# Editing a nanobody against a DUF3912 domain-containing protein

Target, a DUF3912 domain-containing protein: MLNFDITGQKAYVKDGPHRNQIGIIKRDSAENSAKYVIVIDGMDIDIELKDIVLIDVDVRQFHDWCEEQGYL

Starting nanobody (numbered sequentially, not by an antibody scheme): EVQLVESGGRLVRTGGSLRLSCAASGLTYGDYEMSWFRQAPGKEREVVADISESGSDTWHADFVKGRFTISRDNAKNTVYLQMNSLKPEDTAVYYCARLMRLGIVSFPHWGQGTQVTVSS

Folding the sequences together gives this model.
């Protein structure tokens, strides 16, 4: 994997008060955080990766990223 | 492999009704969550409705609530979207999607889309 990262990808959440709202994934700005947020209407919403669905992702690049991260 | 084919999209007048169908086929007919999305010209794709594997849990976006109803017939591997009280704002290509999982994260497997056009 070269430069692919889940950040910057469009996604939506499947649970919670923001269910099915579409936004852009970013890393949580907290230092040393492995957590992600989804930006919906300019607001950072905490998420867990198990609760998101990626939109318009290159499946090969995504697979390679997951393997590198140990999520497979 | 799963193949998704949407059908039923056409031109209708404001206030009209349509039923869209999404037929699924493939090597495995196991339970899976299905969603309907739509994309109007120049706009981002948005979630319209989704339905659980069994059909017992459904969700509809506020902009279609009371007007659209998602349903499924698992014996036919088909998911439906009943659209009533159509408005010009509902004009879009409608896509069905099966949620796929790769590791911890999900992504949709899209159908080809079906065009719905609502005239004033």
């Amino acid at each position: 994997m070269l430069n692919f990262d889940i950040t910057g990808q469009k996604a939506y959440v499947k649970d919670g008060p923001h269910r099915n709202q579409i936004g852009i994934i970013k890393r949580d700005s907290a230092e040393n955080s492995a957590k992600y947020v989804i930006v919906i209407d300019g607001m950072d919403i905490d998420i867990e990766l198990k609760d998101i669905v990626l939109i318009d992702v290159d499946v090969r690049q995504f697979h390679d990223w997951c393997e590198e991260q140990g999520y497979l | 492999e799963v193949q998704l084919v949407e059908s039923g999209g056409r031109l209708v007048r404001t206030g009209g009704s349509l039923r869209l169908s999404c037929a699924a086929s493939g090597l495995t007919y196991g339970d899976y969550e299905m969603s309907w999305f739509r994309q109007a010209p120049g706009k981002e794709r948005e979630v319209v409705a989704d339905i659980s594997e069994s059909g017992s849990d459904t969700w509809h976006a506020d902009f279609v609530k009371g007007r659209f109803t998602i349903s499924r017939d698992n014996a036919k591997n088909t998911v439906y979207l009943q659209m009533n009280s159509l408005k010009p704002e509902d004009t879009a290509v409608y896509y069905c999607a099966r949620l796929m999982r790769l590791g911890i994260v999900s992504f949709p497997h899209w159908g080809q889309g079906t065009q719905v056009t609502v005239s004033s």

Nothing here comes from an assay: all structures and effects on binding are a model's predictions.

## Trial 1: G30D, L99S, L102D

With G30D, L99S and L102D, predicted binding is weaker, so the starting nanobody remains the working design. In its CDR3, Leu99 rests on target Val53, and Leu102 on target Phe62, His63 and Leu72; Gly30 in CDR1 has no consistent partner. Short polar side chains may cover these largely nonpolar surfaces poorly, but the variant cannot be placed reliably.

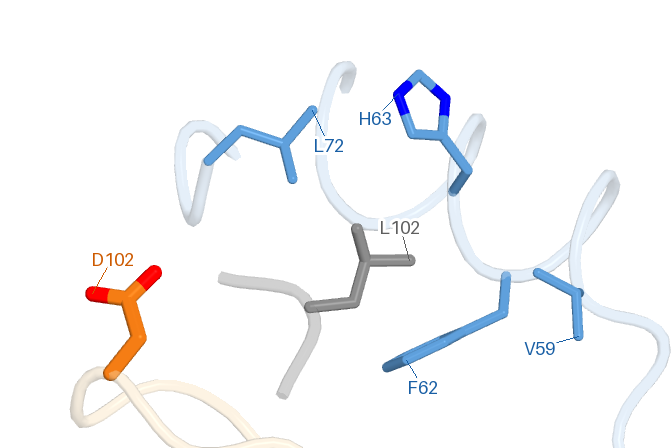
L102D overlaid on the earlier pose, with the old side chain gray, the new one orange, and target Val59, Phe62, His63 and Leu72 blue. The close-ups each come from a single predicted structure, whose polar contacts are dashed; a bond that most other predictions lack is treated as absent in the text.

## Trial 2: E33D, W59Q, R101D

The E33D, W59Q and R101D variant is predicted to bind worse and is dropped. Binder Trp59, in CDR2, lies against target Arg19 and Asn20, whereas binder Arg101 only grazes target Lys50 and binder Glu33 makes no lasting contact. Losing the broad indole ring is a plausible cost, though the new pose is too uncertain to tell.

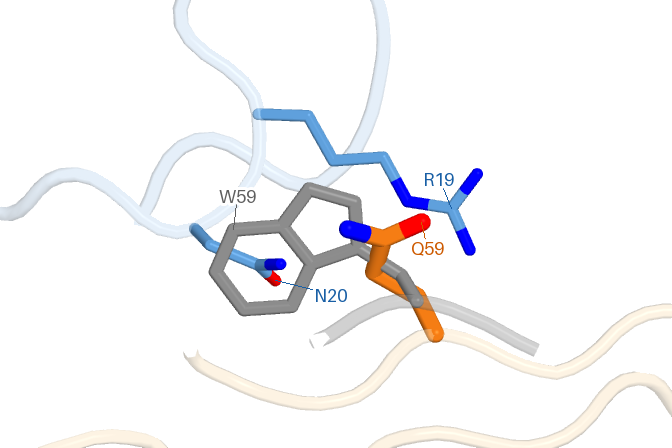
W59Q beside target Arg19 and Asn20.

## Trial 3: D57F, L99I, F107G

Together, D57F, L99I and F107G weaken predicted binding and are not kept. Binder Phe107 covers target Val59 and Phe62, and glycine has no side chain to replace it. The other edits alter the binder's contact with target Val53 and remove a negative charge near target Arg19. Without a dependable pose, their separate effects are unclear.

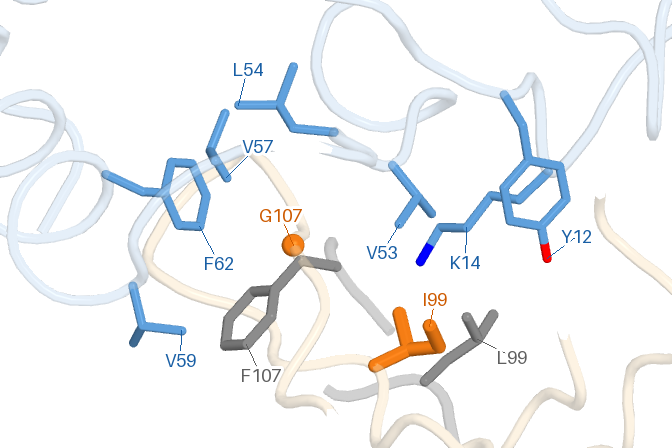
F107G and L99I near target Val53, Val59 and Phe62.

## Trial 4: L102E, F107Y

L102E and F107Y leave predicted binding about the same, and the working design stays as it is. Binder Glu102 retains leucine's partners and adds target Cys66, while binder Tyr107 retains phenylalanine's and adds target Val57. This patch appears to tolerate polar groups on side chains long enough to pack.

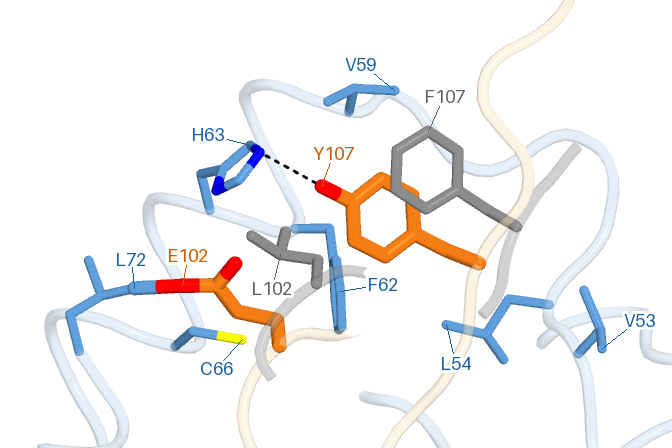
L102E and F107Y with target Val59, Phe62, His63, Cys66 and Leu72.

## Trial 5: S35R, I104V, P108T

S35R, I104V and P108T make predicted binding much stronger, and all enter the working design. In CDR1, Ser35 hardly reaches target Tyr12; the longer Arg35 lies against it and hydrogen bonds to target Tyr12 and Asn20, despite the like charge of target Arg19 nearby.

In CDR3, Val104 gives up target Lys50 but gains a backbone hydrogen bond with target Tyr71. Binder Thr108, which has the backbone NH and hydroxyl that proline lacks, hydrogen bonds to the backbone of target Leu54. Framework Trp110 also gains a bond to the backbone of target Ile55. These bonds probably contribute, although no single edit can be credited.

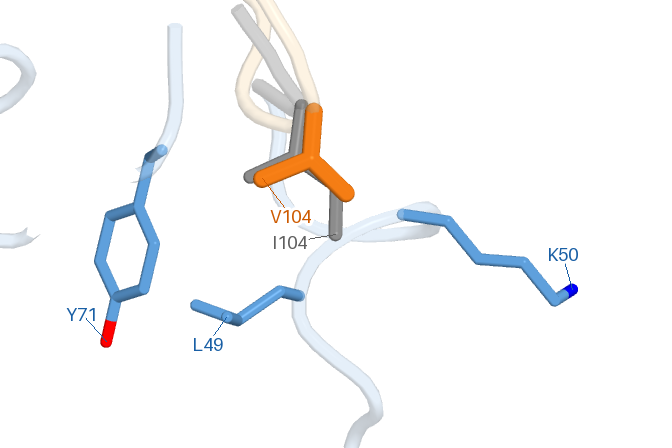
I104V beside target Leu49, Lys50 and Tyr71.

## Trial 6: L102E, S106Y

With L102E and S106Y, the nanobody is predicted to bind better, and both edits carry forward. Binder Glu102 preserves leucine's packing and adds a hydrogen bond to target His63. Binder Tyr106 keeps serine's contact with target Val53 and backbone bond with Leu54, and extends to target Lys14 and Lys50. An aromatic ring suits the long carbon stems of lysines, but either edit could supply the gain.

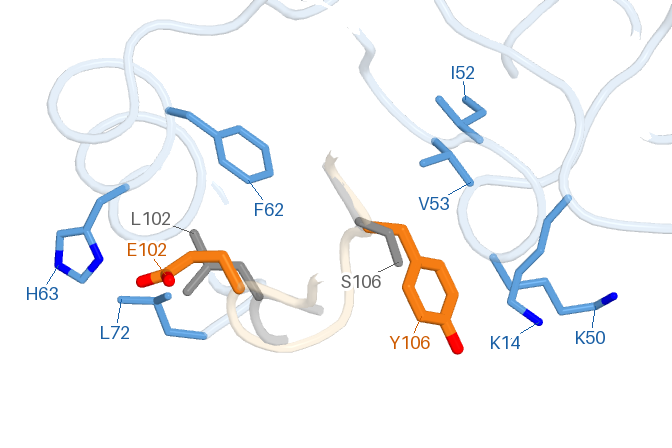
L102E and S106Y with target Lys14, Lys50, Val53, Phe62 and His63.

## Trial 7: L99H, Y106W

Introducing L99H and Y106W gives weaker predicted binding, so neither stays. Binder His99 touches target Lys14 and Val53, as leucine does, and binder Trp106 keeps tyrosine's contacts while bonding to the backbone of target Lys50. The cost may lie elsewhere: binder Glu33 loses a salt bridge to target Lys14, and binder Val104 its backbone bond with target Tyr71.

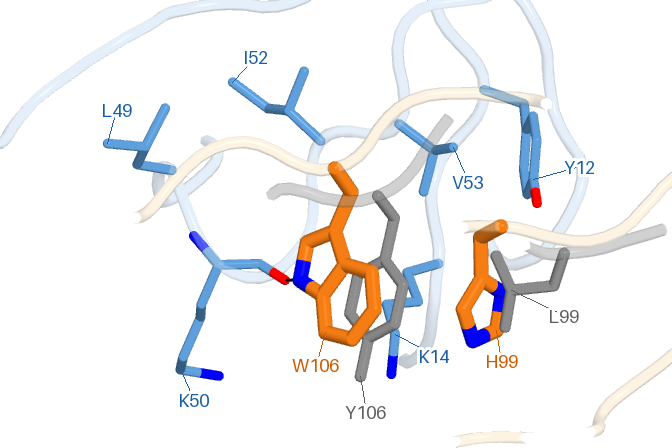
Y106W and L99H near target Lys14, Lys50 and Val53.

## Trial 8: E102R, Y106W

The design carrying E102R and Y106W is predicted to bind worse and is set aside. Binder Arg102 still meets target Phe62, Cys66 and Leu72 but loses His63, perhaps because glutamate can accept a hydrogen bond that arginine cannot. Binder Trp106 trades packing against target Lys50 for a bond to its backbone, which may also matter.

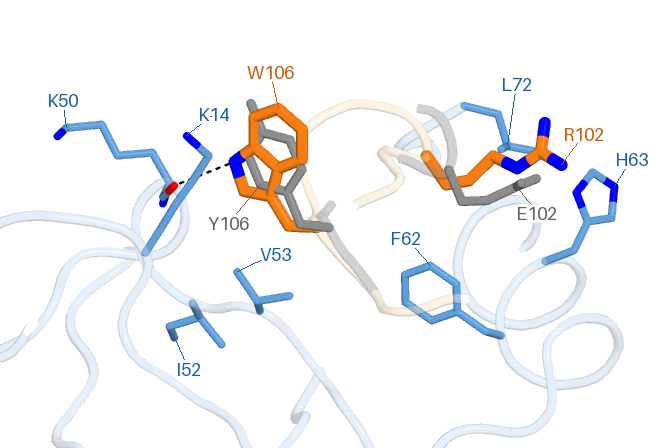
Y106W and E102R with target Lys50, Val53, Phe62 and His63.

## Trial 9: R35S, Y106L

After R35S and Y106L, predicted binding is much weaker, and the working design is unchanged. Returning binder position 35 to serine removes the hydrogen bonds to target Tyr12 and Asn20. Binder Leu106 holds on to target Lys14 and Val53 but not Lys50. Each new side chain is shorter, suggesting that reach matters at one or both sites.

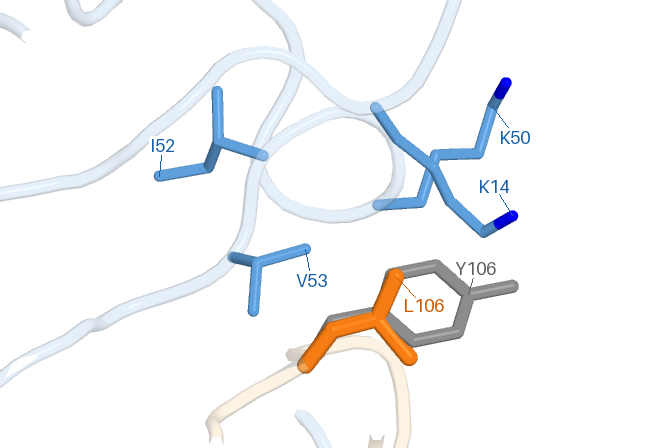
Y106L beside target Lys14, Lys50, Ile52 and Val53.

## Trial 10: R35Q, D57Y

R35Q and D57Y yield a variant predicted to bind worse, which is discarded. Binder Gln35 maintains the packing and hydrogen bond with target Tyr12 but misses Asn20. In CDR2, Tyr57 replaces aspartate's salt bridge to target Arg19 with simple packing, and binder Glu33 loses its bridge to target Lys14. This basic region seems to favor acidic partners.

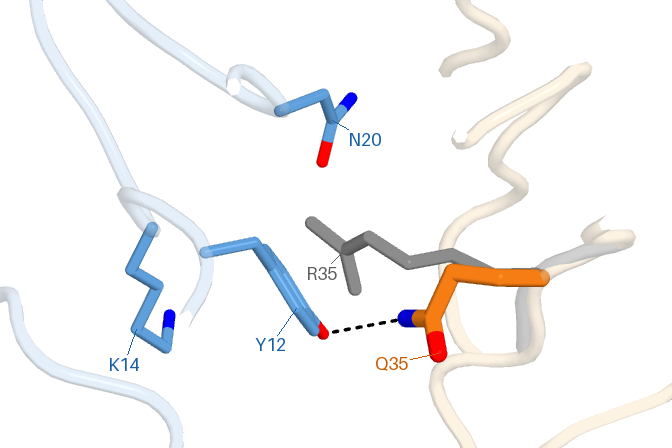
R35Q with target Tyr12, Lys14 and Asn20.

## Trial 11: D50Y, W59N, E102I

Combining D50Y, W59N and E102I weakens predicted binding; none is retained. Binder Asp50 forms a salt bridge with target Arg19 and a hydrogen bond with Asn20, whereas tyrosine merely leans on Arg19. Binder Asn59 loses tryptophan's packing on that same loop. Binder Ile102 cannot hydrogen bond to target His63 and also loses Leu72. Any of these losses could contribute.

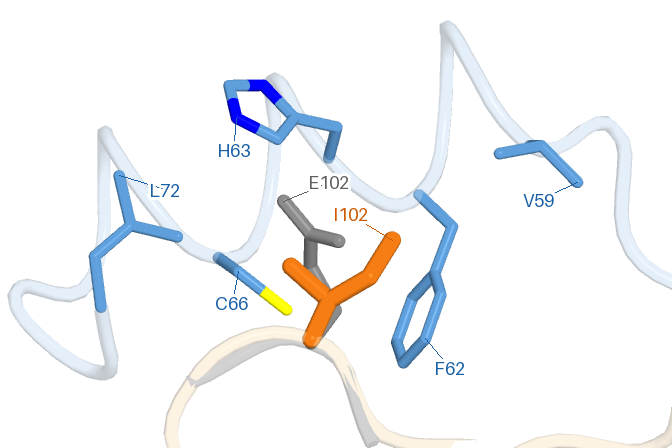
E102I among target Phe62, His63, Cys66 and Leu72.

## Trial 12: R35M, Y106W

With R35M and Y106W, the nanobody is predicted to bind worse, and the edits are dropped. Binder Met35 lies against target Tyr12 without arginine's hydrogen bonds, suggesting that length alone is insufficient. However, binder Trp106 also exchanges packing on target Lys50 for a bond to its backbone, and binder Asp57 loses its bridge to target Arg19.

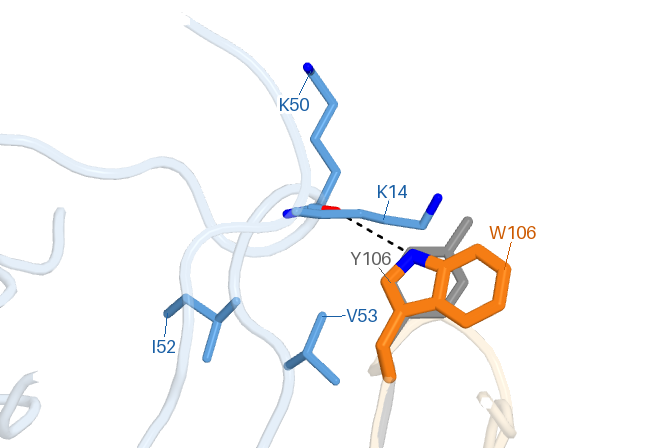
Y106W near target Lys14, Lys50, Ile52 and Val53.

## Trial 13: V105F, F107I

V105F and F107I make predicted binding far weaker and are rejected. In the working design, Val105 nestles among target Leu49, Phe62, Cys66 and Tyr71. Binder Phe105 instead faces target Lys14, Lys50 and Val53, while binder Ile107 pairs with the backbone of target Leu54 and abandons Val57 and Phe62. CDR3 appears to shift along the target strand, possibly because phenylalanine is too bulky for valine's pocket.

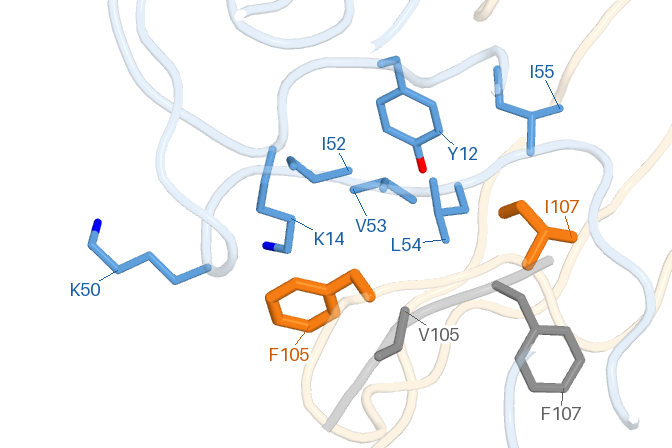
V105F and F107I near target Lys14, Lys50, Val53 and Leu54, with the old binder overlaid on the new pose.

## Trial 14: L99F, Y106N, F107T

The L99F, Y106N and F107T variant is predicted to bind worse, so the working design stands. Binder Phe99 keeps leucine's partners. Binder Asn106 bonds to the backbone of target Lys50 and Ile52 but no longer packs against the lysines. Binder Thr107 loses target Val57, and binder Glu102 parts from target His63 and Cys66. The new hydrogen bonds apparently fail to offset these losses.

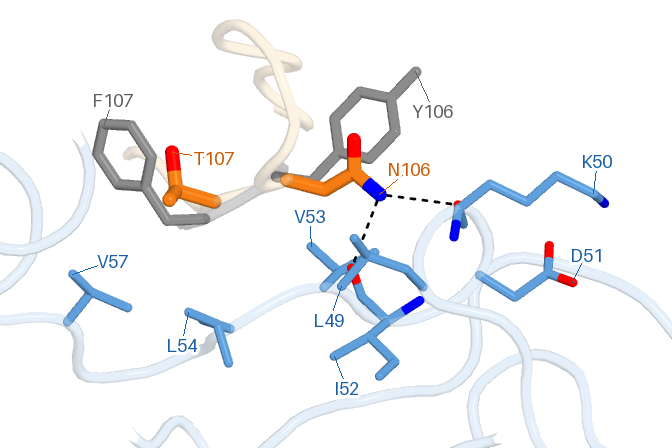
Y106N and F107T with target Lys50, Ile52, Val53 and Val57.

## Trial 15: W59Y, L99Y

For W59Y and L99Y, predicted binding is weaker, and neither is adopted. The smaller ring of binder Tyr59 touches target Asn20 but no longer Arg19; binder Tyr99 still meets target Lys14 and Val53. Binder Glu33 and Asp57 lose their salt bridges, so the edits may act partly by disturbing their neighbors.

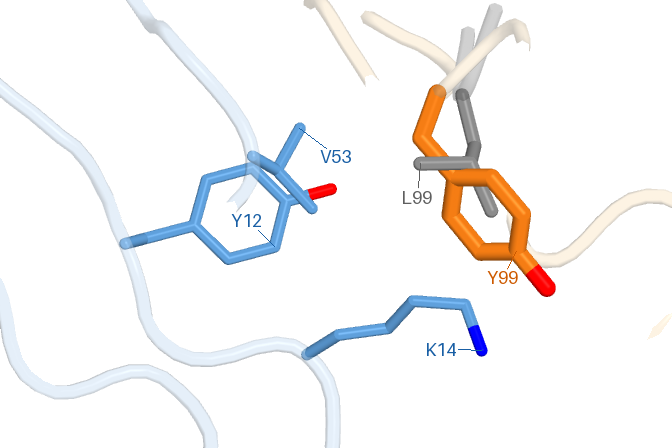
L99Y beside target Tyr12, Lys14 and Val53.

## Trial 16: R35N, E102Y, Y106W

A design with R35N, E102Y and Y106W is predicted to bind much worse and is not kept. Binder Asn35 retains only the hydrogen bond to target Tyr12. Binder Tyr102 adds target Val59 but forfeits the bond to His63, and binder Trp106 again bonds to target Lys50 instead of packing against it. Binder Asp57 also loses its salt bridge, and Val104 its backbone bond. Wider packing at 102 seems unable to compensate.

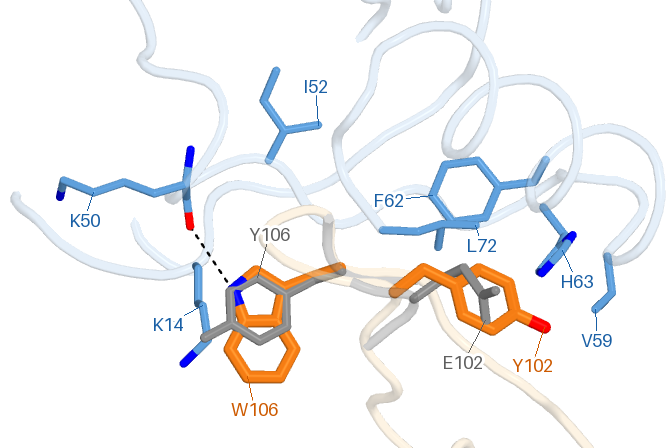
Y106W and E102Y with target Lys50, Val59, Phe62 and His63.

## Trial 17: V105L, F107R

V105L and F107R strengthen predicted binding and join the working design. Binder Leu105 keeps target Leu49 and Tyr71, exchanging Phe62 and Cys66 for Ile52. Binder Arg107 stays against target Phe62 and moves from Val57 to Val59, presumably packing through its long stem. Between them, Tyr106 gains a backbone hydrogen bond with target Ile52. Closer pairing with the target strand may explain the improvement, though the edits are not separated.

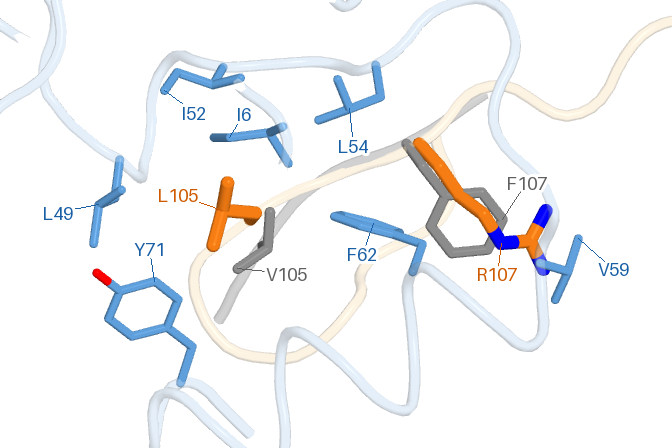
V105L and F107R among target Leu49, Ile52, Val59, Phe62 and Tyr71.

## Trial 18: G103Y, Y106R

With G103Y and Y106R, predicted binding is far weaker, and both are discarded. Binder Gly103 only brushes target Tyr71 and Leu72, whereas tyrosine packs against them and against target His63 and Cys66. Binder Arg106 places a positive charge beside target Lys14 and Lys50 and loses the backbone bond with Ile52. Repulsion, or the loss of glycine's backbone freedom, could outweigh the added packing.

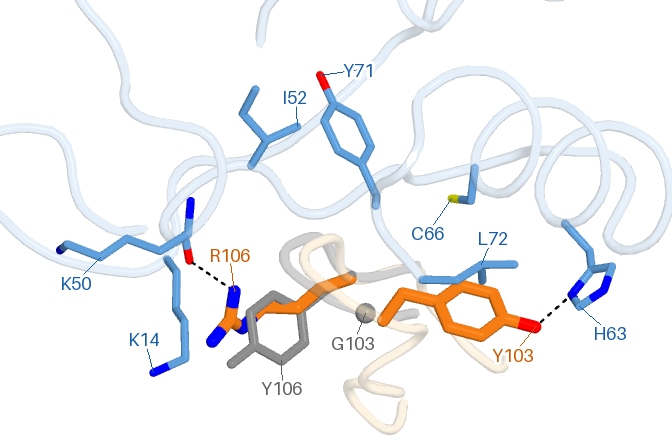
Y106R and G103Y near target Lys14, Lys50, His63, Tyr71 and Leu72.

## Trial 19: R35F, W59H

R35F and W59H leave the nanobody predicted to bind much worse, so the working design holds. Binder Phe35 rests on target Tyr12, but its ring cannot replace arginine's hydrogen bonds. Binder His59 keeps target Arg19 and bonds to Asn20, while binder Asp57 loses its salt bridge. The result fits a need for long, polar reach at position 35, without isolating it.

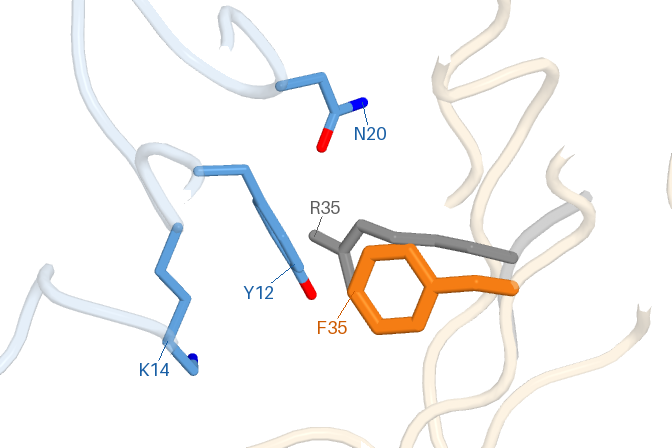
R35F beside target Tyr12, Lys14 and Asn20.

## The resulting design

The best design overall: EVQLVESGGRLVRTGGSLRLSCAASGLTYGDYEMRWFRQAPGKEREVVADISESGSDTWHADFVKGRFTISRDNAKNTVYLQMNSLKPEDTAVYYCARLMREGVLYRTHWGQGTQVTVSS

It carries S35R, L102E, I104V, V105L, S106Y, F107R and P108T, from trials 5, 6 and 17. Its interface is modelled with confidence, and it is predicted to bind far better than the starting nanobody.

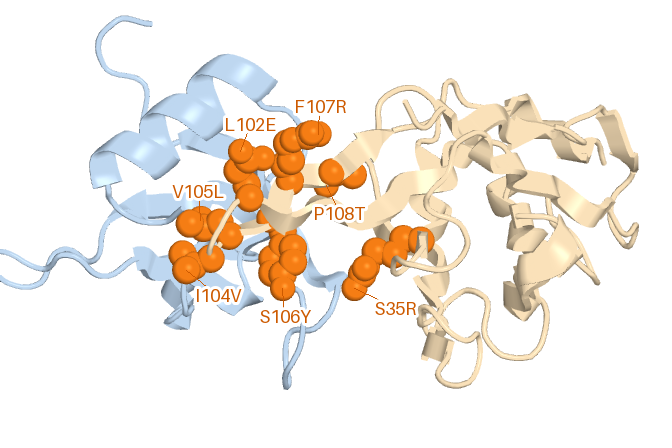
The whole final complex, with the target pale blue, the binder pale orange and side chains that differ from the start as orange spheres.

## What this target wants from a binder

The predictions favor a CDR3 whose backbone pairs with target Ile52, Leu54 and Tyr71, here through binder Val104, Tyr106 and Thr108. Its preferred side chains are a moderate aliphatic one at 105, tyrosine at 106 against target Lys14 and Lys50, and leucine at 99 over target Val53. Along the target helix, they favor glutamate at binder position 102 for His63, and a large side chain at 107, not necessarily aromatic, for Phe62.

Outside CDR3, the favored binder has Arg35 reaching target Tyr12 and Asn20, Trp59 covering target Arg19 and Asn20, and acids at 33, 50 and 57 facing target Lys14 and Arg19. Framework Phe37, Glu44 and Arg45 meet target Tyr12, Lys10 and Asp56 respectively, though no trial tests them.

The predictions argue against replacing binder Arg35 or Trp59, placing bulky rings at 103 or 105, putting tryptophan or a positive charge at 106, and shrinking 107. Because every trial combines edits, each of these preferences remains an inference.